The starting design was an antibody Fv, a heavy and a light variable domain, modelled against an HPr-rel-A system PqqD family protein from Ignavibacteria. Nothing was measured in a lab: every structure and every outcome here is a computer prediction.

Target: MTNYKLSSNLAISDNGFLFLSTTGETFTVNDIAKVVLMDLKNDINYKSIFDKLLKEYEVEEKILERDLEDFFNQLNVYNLLEEK

Starting design: VH: QVQLVQSGAEVKKPGSSVKVSCKASGGSISYQANSWVRQAPGQGLEWMGWIIPGVGRTNYAQKFQGRVIITADESSNTAYMELNSLKSEDTAVYYCAKEVSDRSGSILRLITGLLGIWGQGTMVTVSS VL: DIVLTQTPLSLPVSLGDQASISCRSSQSLLGYKDNKGFHWYLQKPGQSPKLLIYKASNRASGVPDRFSGSGSGTDFTLKISRVEAEDLGVYFCSQLSEDLDVTFGAGTKLELK

Computed backbone of the complex, before any changes:
Amino acid sequence: MTNYKLSSNLAISDNGFLFLSTTGETFTVNDIAKVVLMDLKNDINYKSIFDKLLKEYEVEEKILERDLEDFFNQLNVYNLLEEK
Amino acid sequence: QVQLVQSGAEVKKPGSSVKVSCKASGGSISYQANSWVRQAPGQGLEWMGWIIPGVGRTNYAQKFQGRVIITADESSNTAYMELNSLKSEDTAVYYCAKEVSDRSGSILRLITGLLGIWGQGTMVTVSS
Amino acid sequence: DIVLTQTPLSLPVSLGDQASISCRSSQSLLGYKDNKGFHWYLQKPGQSPKLLIYKASNRASGVPDRFSGSGSGTDFTLKISRVEAEDLGVYFCSQLSEDLDVTFGAGTKLELK
């Protein structure tokens, strides 16, 4: 998994409301995704985020891997990620 | 699938208030917009506002600012619309309508105004 | 405030006719490219509205392929290739504004001649 960071044009509220200034698009996310986004904003790497969620939630590793991969794909589709 | 069931018809006097409920089943109201739309007899659809309970946000149409209050109770999975200072012109069927994601099962949801699920409607009659 | 102007307001047809309904927006939705905030609904007599077309051109589940939507920017069109009795009712367009308000058009009544 390559290193990703959130787009500098993405505004994130603590309540899970996202605004992309380049398009004006507005999104909502659930509580788990709020945690992931805050960790990404603080430059926490993917493995650390994954390990934290696996430990904190009673979820099978394959299910968590699928759900996070899906979430990151969504972020990419909407241009909310930048590579670095 | 998700269903929306609204409270029953009401007859009200001018100057009073009405509160209509909308109970969702088969899906949570927390992270999608829950809109209220009204339709006066023989007229078109008029959006009143929405609430996204899990984000703690509401948005009201300018026409209804100051008269409408949209709330929700996440524990009962129920949205509410209260309209104050009723006039005869407020006689209408009031619908709740839930936004759906354009992608099934999505964690990230773009707000699009896509009202995919509608309640049965609640007739509110305002007469003296 | 966005204004959606639907034309015609009444569209008399015979069964089997083609039908075309126009919706024009007073503002282009610049922040929601690809028409993501524009939708069509059908309200049959005595029923709640139902989603018909989302994001200008995508048919909702269960909607027959005789329905098609097109357009971008400020001009949108709904077409029915062969009108059936179950298609009769009032068609509404809607648009999400950049302020996240929803606006409906006034409606187009599809009815028998």

Numbering runs sequentially along each chain, and binder residues are labelled heavy or light. The heavy CDR3 loop lay along a target strand, with heavy R109 and I111 pairing backbones with target T28 and T26. Heavy I107, L108 and L110 met a hydrophobic patch that included target F27, F71 and Y78. Heavy CDR1 reached target T28 to D31, heavy CDR2 covered target F17, and light K36 formed a salt bridge with target E25. Each mutant was made from the template, the best design up to that point.

Carrying heavy Y31L, the binder was predicted to match the template. This CDR1 tyrosine had rested on target V29 and N30, and leucine did the same, keeping the backbone hydrogen bond to target T28. Hydrogen bonds from the tyrosine to target D31 and from heavy L108 to target Q74 disappeared, apparently at little cost. Tyrosine stayed.

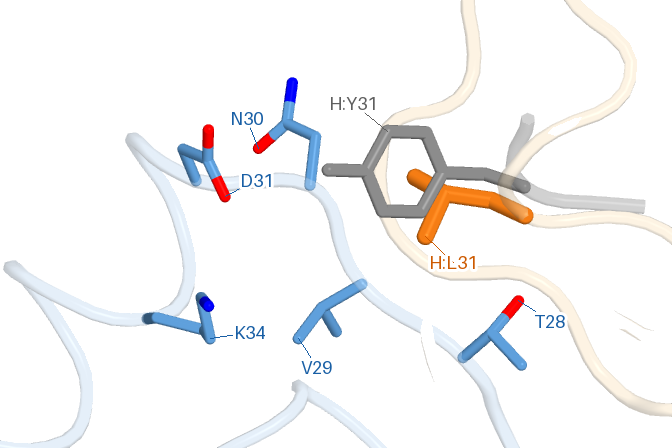
Heavy Y31L beside target T28 to D31, with the old side chain gray, the new one orange and target residues blue. The close-ups each come from a single predicted structure, whose polar contacts are dashed; the discussion ignores those that don't recur across predictions.

With heavy R109Y, in CDR3, predicted affinity rose sharply. Both residues touched the target only through backbone pairing with T28, but nearby heavy I107 gained a backbone hydrogen bond to target N30 and contact with target A33. The loop may have settled better without the arginine, though the contacts do not fully explain so large a gain. This mutant became the template.

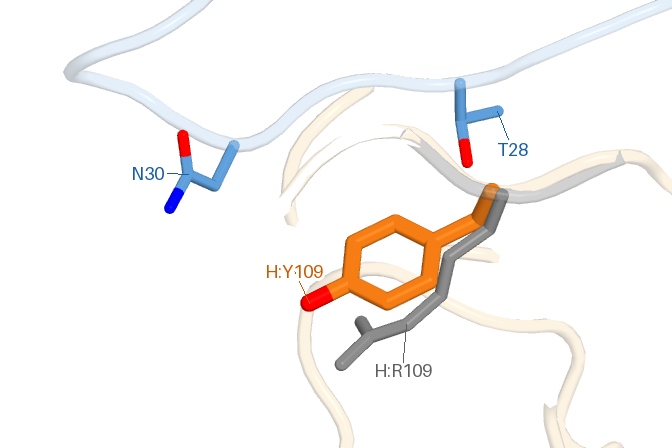
Heavy R109Y near target T28 and N30.

When heavy R57E was introduced in CDR2, the target was predicted to find the binder an unchanged partner. Glutamate lay against target F17 as arginine had, and added a hydrogen bond to target N15. Charge seemed to matter little here, and arginine was retained.

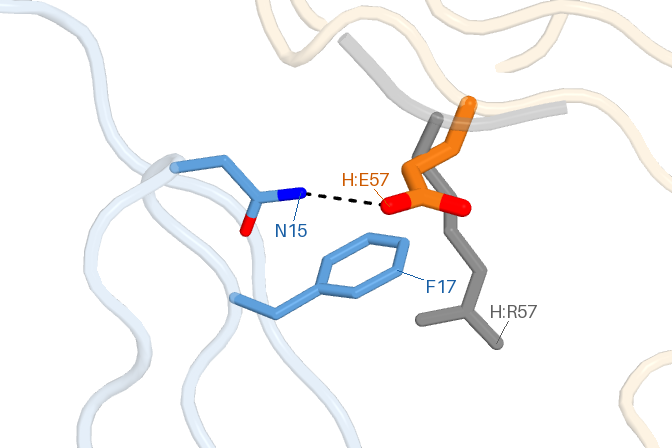
Heavy R57E with target N15 and F17.

The heavy S106I mutant was a keeper, predicted to bind better. Serine had offered a hydrogen bond to target Q74, whereas isoleucine nestled among target I32, A33, D67, L68 and F71, a largely hydrophobic helical surface. The rest of CDR3 adjusted: the backbones of heavy G105 and I107 gained hydrogen bonds to target N30, while heavy I107 let go of target A33 and F71, and heavy L108 of target L75. Burying a branched, nonpolar side chain probably outweighed those losses.

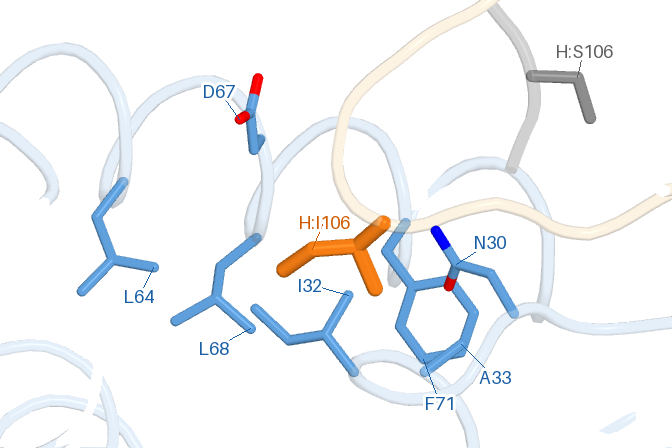
Heavy S106I among target I32, A33, D67, L68 and F71, with the old binder laid onto the new pose.

Carrying light Y32F, the binder made a modelled interaction about as strong as the template's. This CDR1 tyrosine had leaned on target E25, while phenylalanine, lacking the hydroxyl, only grazed target T23 and G24. The lost contact seemed dispensable, and the mutation was not adopted.

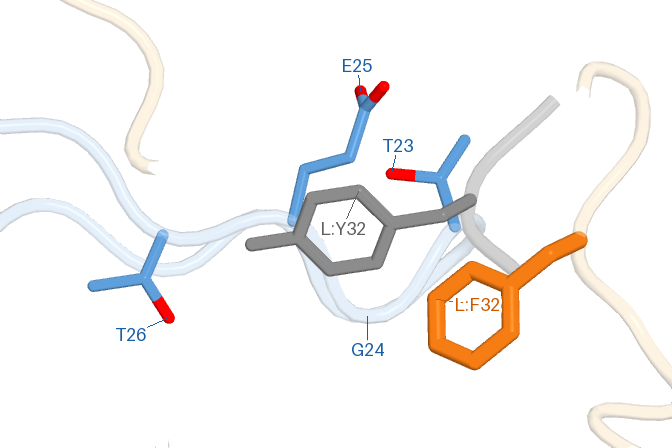
Light Y32F near target T23 to T26.

Heavy G105W raised the predicted affinity. Glycine had contributed only a backbone hydrogen bond to target N30. Tryptophan kept it, added another to target D67, and spread its rings over target I32, Y57, V59 and L64, where helix and loop residues form a hydrophobic surface. Filling that unused space is the likely source of the gain. Next to it in CDR3, heavy L108 recovered its hydrogen bond to target Q74 and lost touch with target V29. The template now carried heavy G105W, S106I and R109Y.

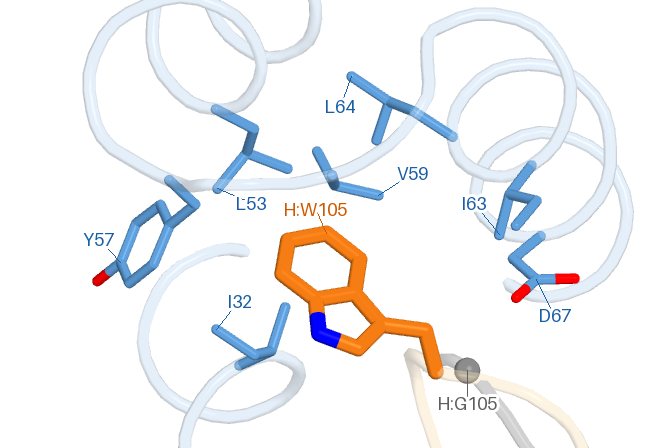
Heavy G105W with target I32, Y57, V59, L64 and D67.

Given heavy Y109N, the binder was expected to be neither a tighter nor a looser partner. Backbone pairing with target T28 survived, and heavy L108 touched target V29 again. Since a small amide could stand in for the ring, the earlier gain at this position may have owed more to removing arginine than to adding tyrosine. The template kept its tyrosine.

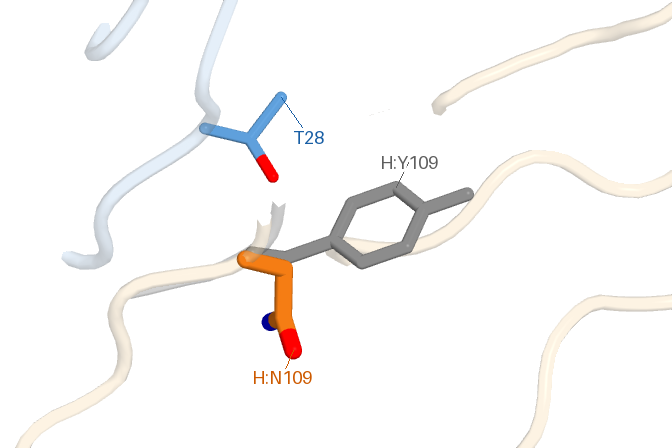
Heavy Y109N opposite target T28.

The light Y32R mutant brought no predicted gain or loss. In this template, tyrosine touched target E25 and hydrogen-bonded to the backbone of target T26. Arginine merely brushed target T23 and G24, forming no salt bridge, and light D34 ended up near the like-charged target E25. The mutation was set aside.

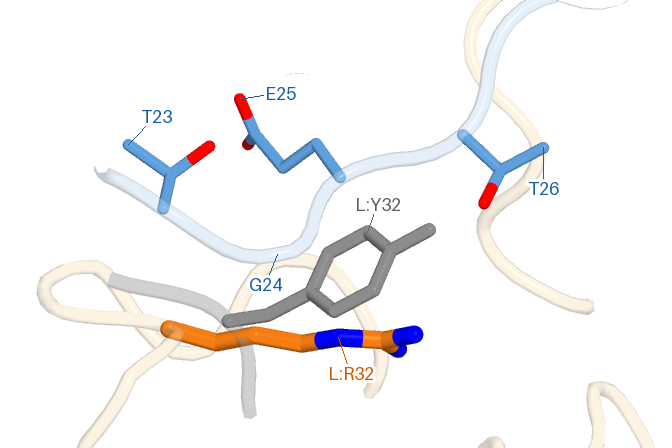
Light Y32R near target T23 to T26.

With heavy V55L in CDR2, the binder was predicted to hold the target about as well as the template did. Leucine kept valine's contacts with target G16, F17 and T28 but lost target N15. New contacts elsewhere, from heavy I52 to target F17, heavy L108 to target V29 and light Y32 to the target T23 backbone, brought no net benefit. Either aliphatic side chain seemed adequate, and valine remained.

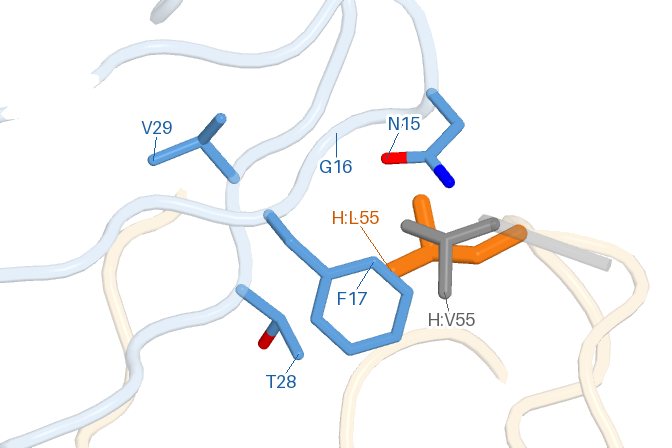
Heavy V55L with target N15, G16, F17 and T28.

After heavy I107T, predicted affinity held steady. Threonine preserved isoleucine's backbone hydrogen bonds and contact with target N30 and added hydrogen bonds from its hydroxyl, while heavy L108 regained target V29. Such bonds often just replace ones made to water, which may be why this CDR3 mutation earned no place in the template.

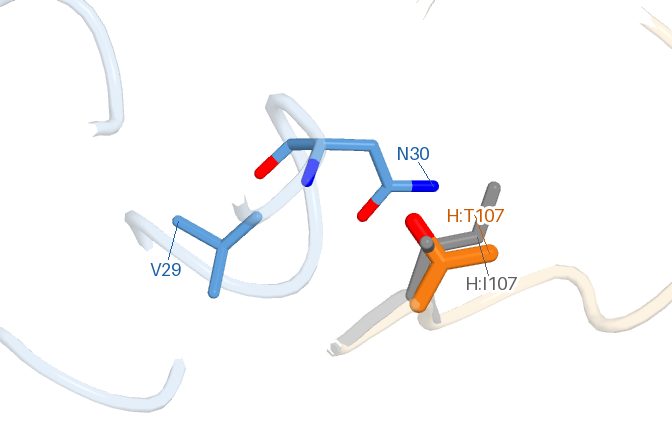
Heavy I107T beside target V29 and N30.

With light Y32S built in, the target was again predicted to meet an equivalent partner. Serine lost the hydrogen bond to target T26 and scarcely reached target E25. Aromatic, charged and small replacements had all been tolerated, suggesting that this position bore little load. The template was unchanged.

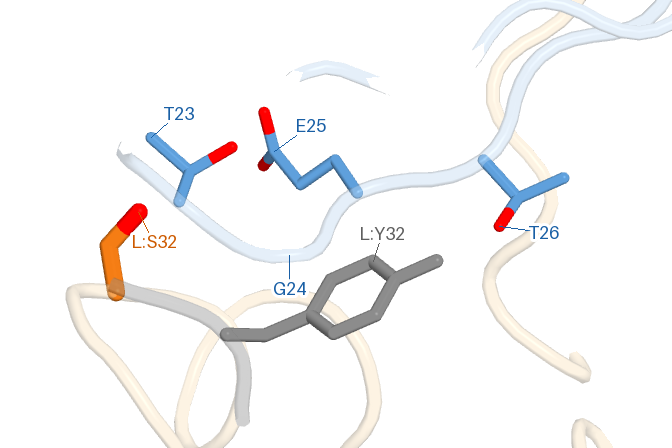
Light Y32S near target E25 and T26.

The heavy Y31R mutant was dropped, as it was predicted to bind worse. Arginine kept the contacts with target T28 and N30 and even formed a salt bridge with target D31. However, it left target V29, and heavy V55 lost target G16. An exposed salt bridge was probably poor compensation for the nonpolar cover that tyrosine and leucine had both provided.

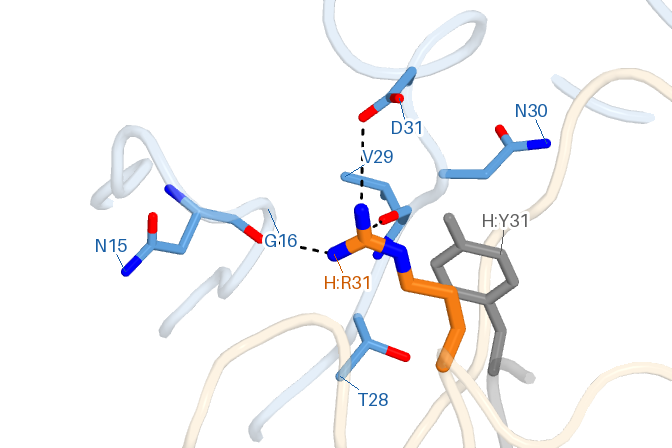
Heavy Y31R with target T28, V29, N30 and D31.

Carrying light G31D, the binder was on a par with the template in predicted strength. This CDR1 glycine had only skimmed target T23, G24 and E25, and aspartate skimmed the first two. The position appeared too peripheral for the added charge to count, so glycine stayed.

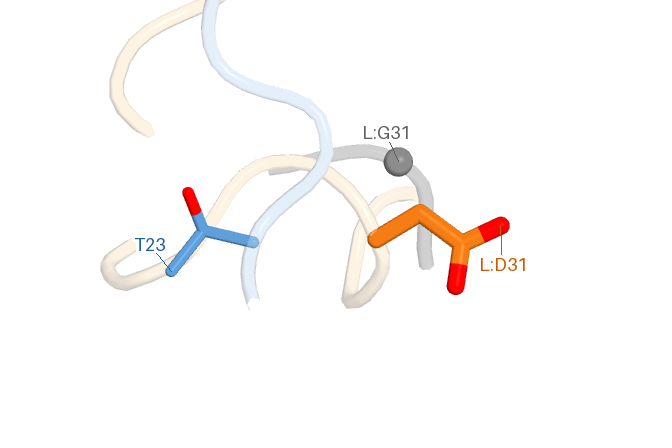
Light G31D near target T23.

Heavy L108S sent predicted affinity steeply down and was discarded. Leucine had sat in the middle of CDR3 among target F27, F71, Q74 and Y78. Small, polar serine would be unable to fill that aromatic pocket, a plausible cause of the loss. No reliable pose emerged for the mutant, so its own contacts are unknown.

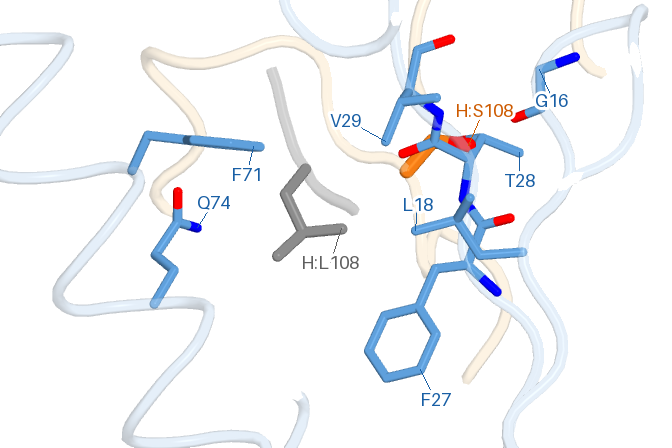
Heavy L108S with target F27, F71 and Q74, the mutant laid onto the earlier design's pose.

With heavy Y31K, the binder was predicted to be a far looser partner, and the mutation was rejected. Lysine lost the backbone hydrogen bond to target T28 and the contact with target V29, making only glancing contact with target T28 and N30. Heavy I52 also came away from target T28. Like arginine, a flexible, positively charged side chain seemed unable to hold this surface.

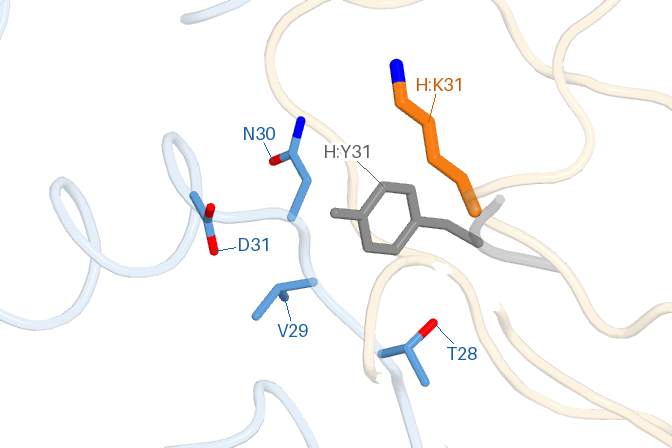
Heavy Y31K near target T28 to D31.

The best design overall combined heavy G105W, S106I and R109Y, all in CDR3. It was predicted to bind far better than the starting design, with a confidently modelled interface.

Final design: VH: QVQLVQSGAEVKKPGSSVKVSCKASGGSISYQANSWVRQAPGQGLEWMGWIIPGVGRTNYAQKFQGRVIITADESSNTAYMELNSLKSEDTAVYYCAKEVSDRSWIILYLITGLLGIWGQGTMVTVSS VL: DIVLTQTPLSLPVSLGDQASISCRSSQSLLGYKDNKGFHWYLQKPGQSPKLLIYKASNRASGVPDRFSGSGSGTDFTLKISRVEAEDLGVYFCSQLSEDLDVTFGAGTKLELK

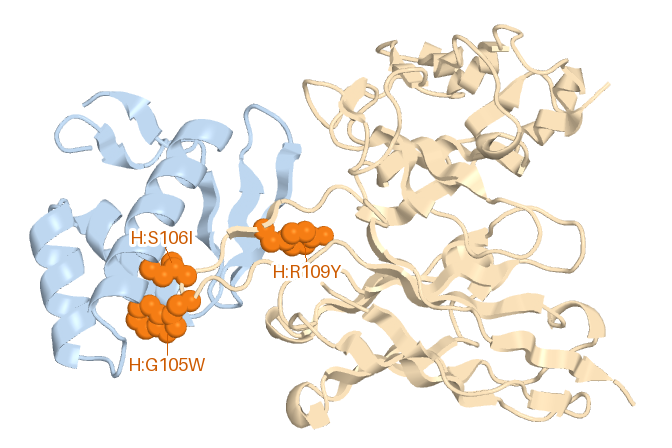
The whole final complex, with the target pale blue, the binder pale orange and the side chains that differ from the start as orange spheres.

For this target, the predictions favor a heavy CDR3 that pairs its backbone with target T26, T28 and N30 while filling the adjacent hydrophobic surface. That means a large aromatic at heavy 105 against target I32, Y57, V59 and L64, a branched hydrophobe at heavy 106 against target I32, A33, L68 and F71, and leucine at heavy 108 among target F27, F71 and Y78. Heavy 109 did well with neutral tyrosine or asparagine, and heavy 31 with tyrosine or leucine covering target V29.

The predictions argue against serine at heavy 106 and especially 108, arginine at heavy 109, and arginine or lysine at heavy 31. Heavy 55, 57 and 107 and light 31 and 32 tolerated the substitutions tried, but extra polar contacts at heavy 57 and 107 bought no predicted affinity.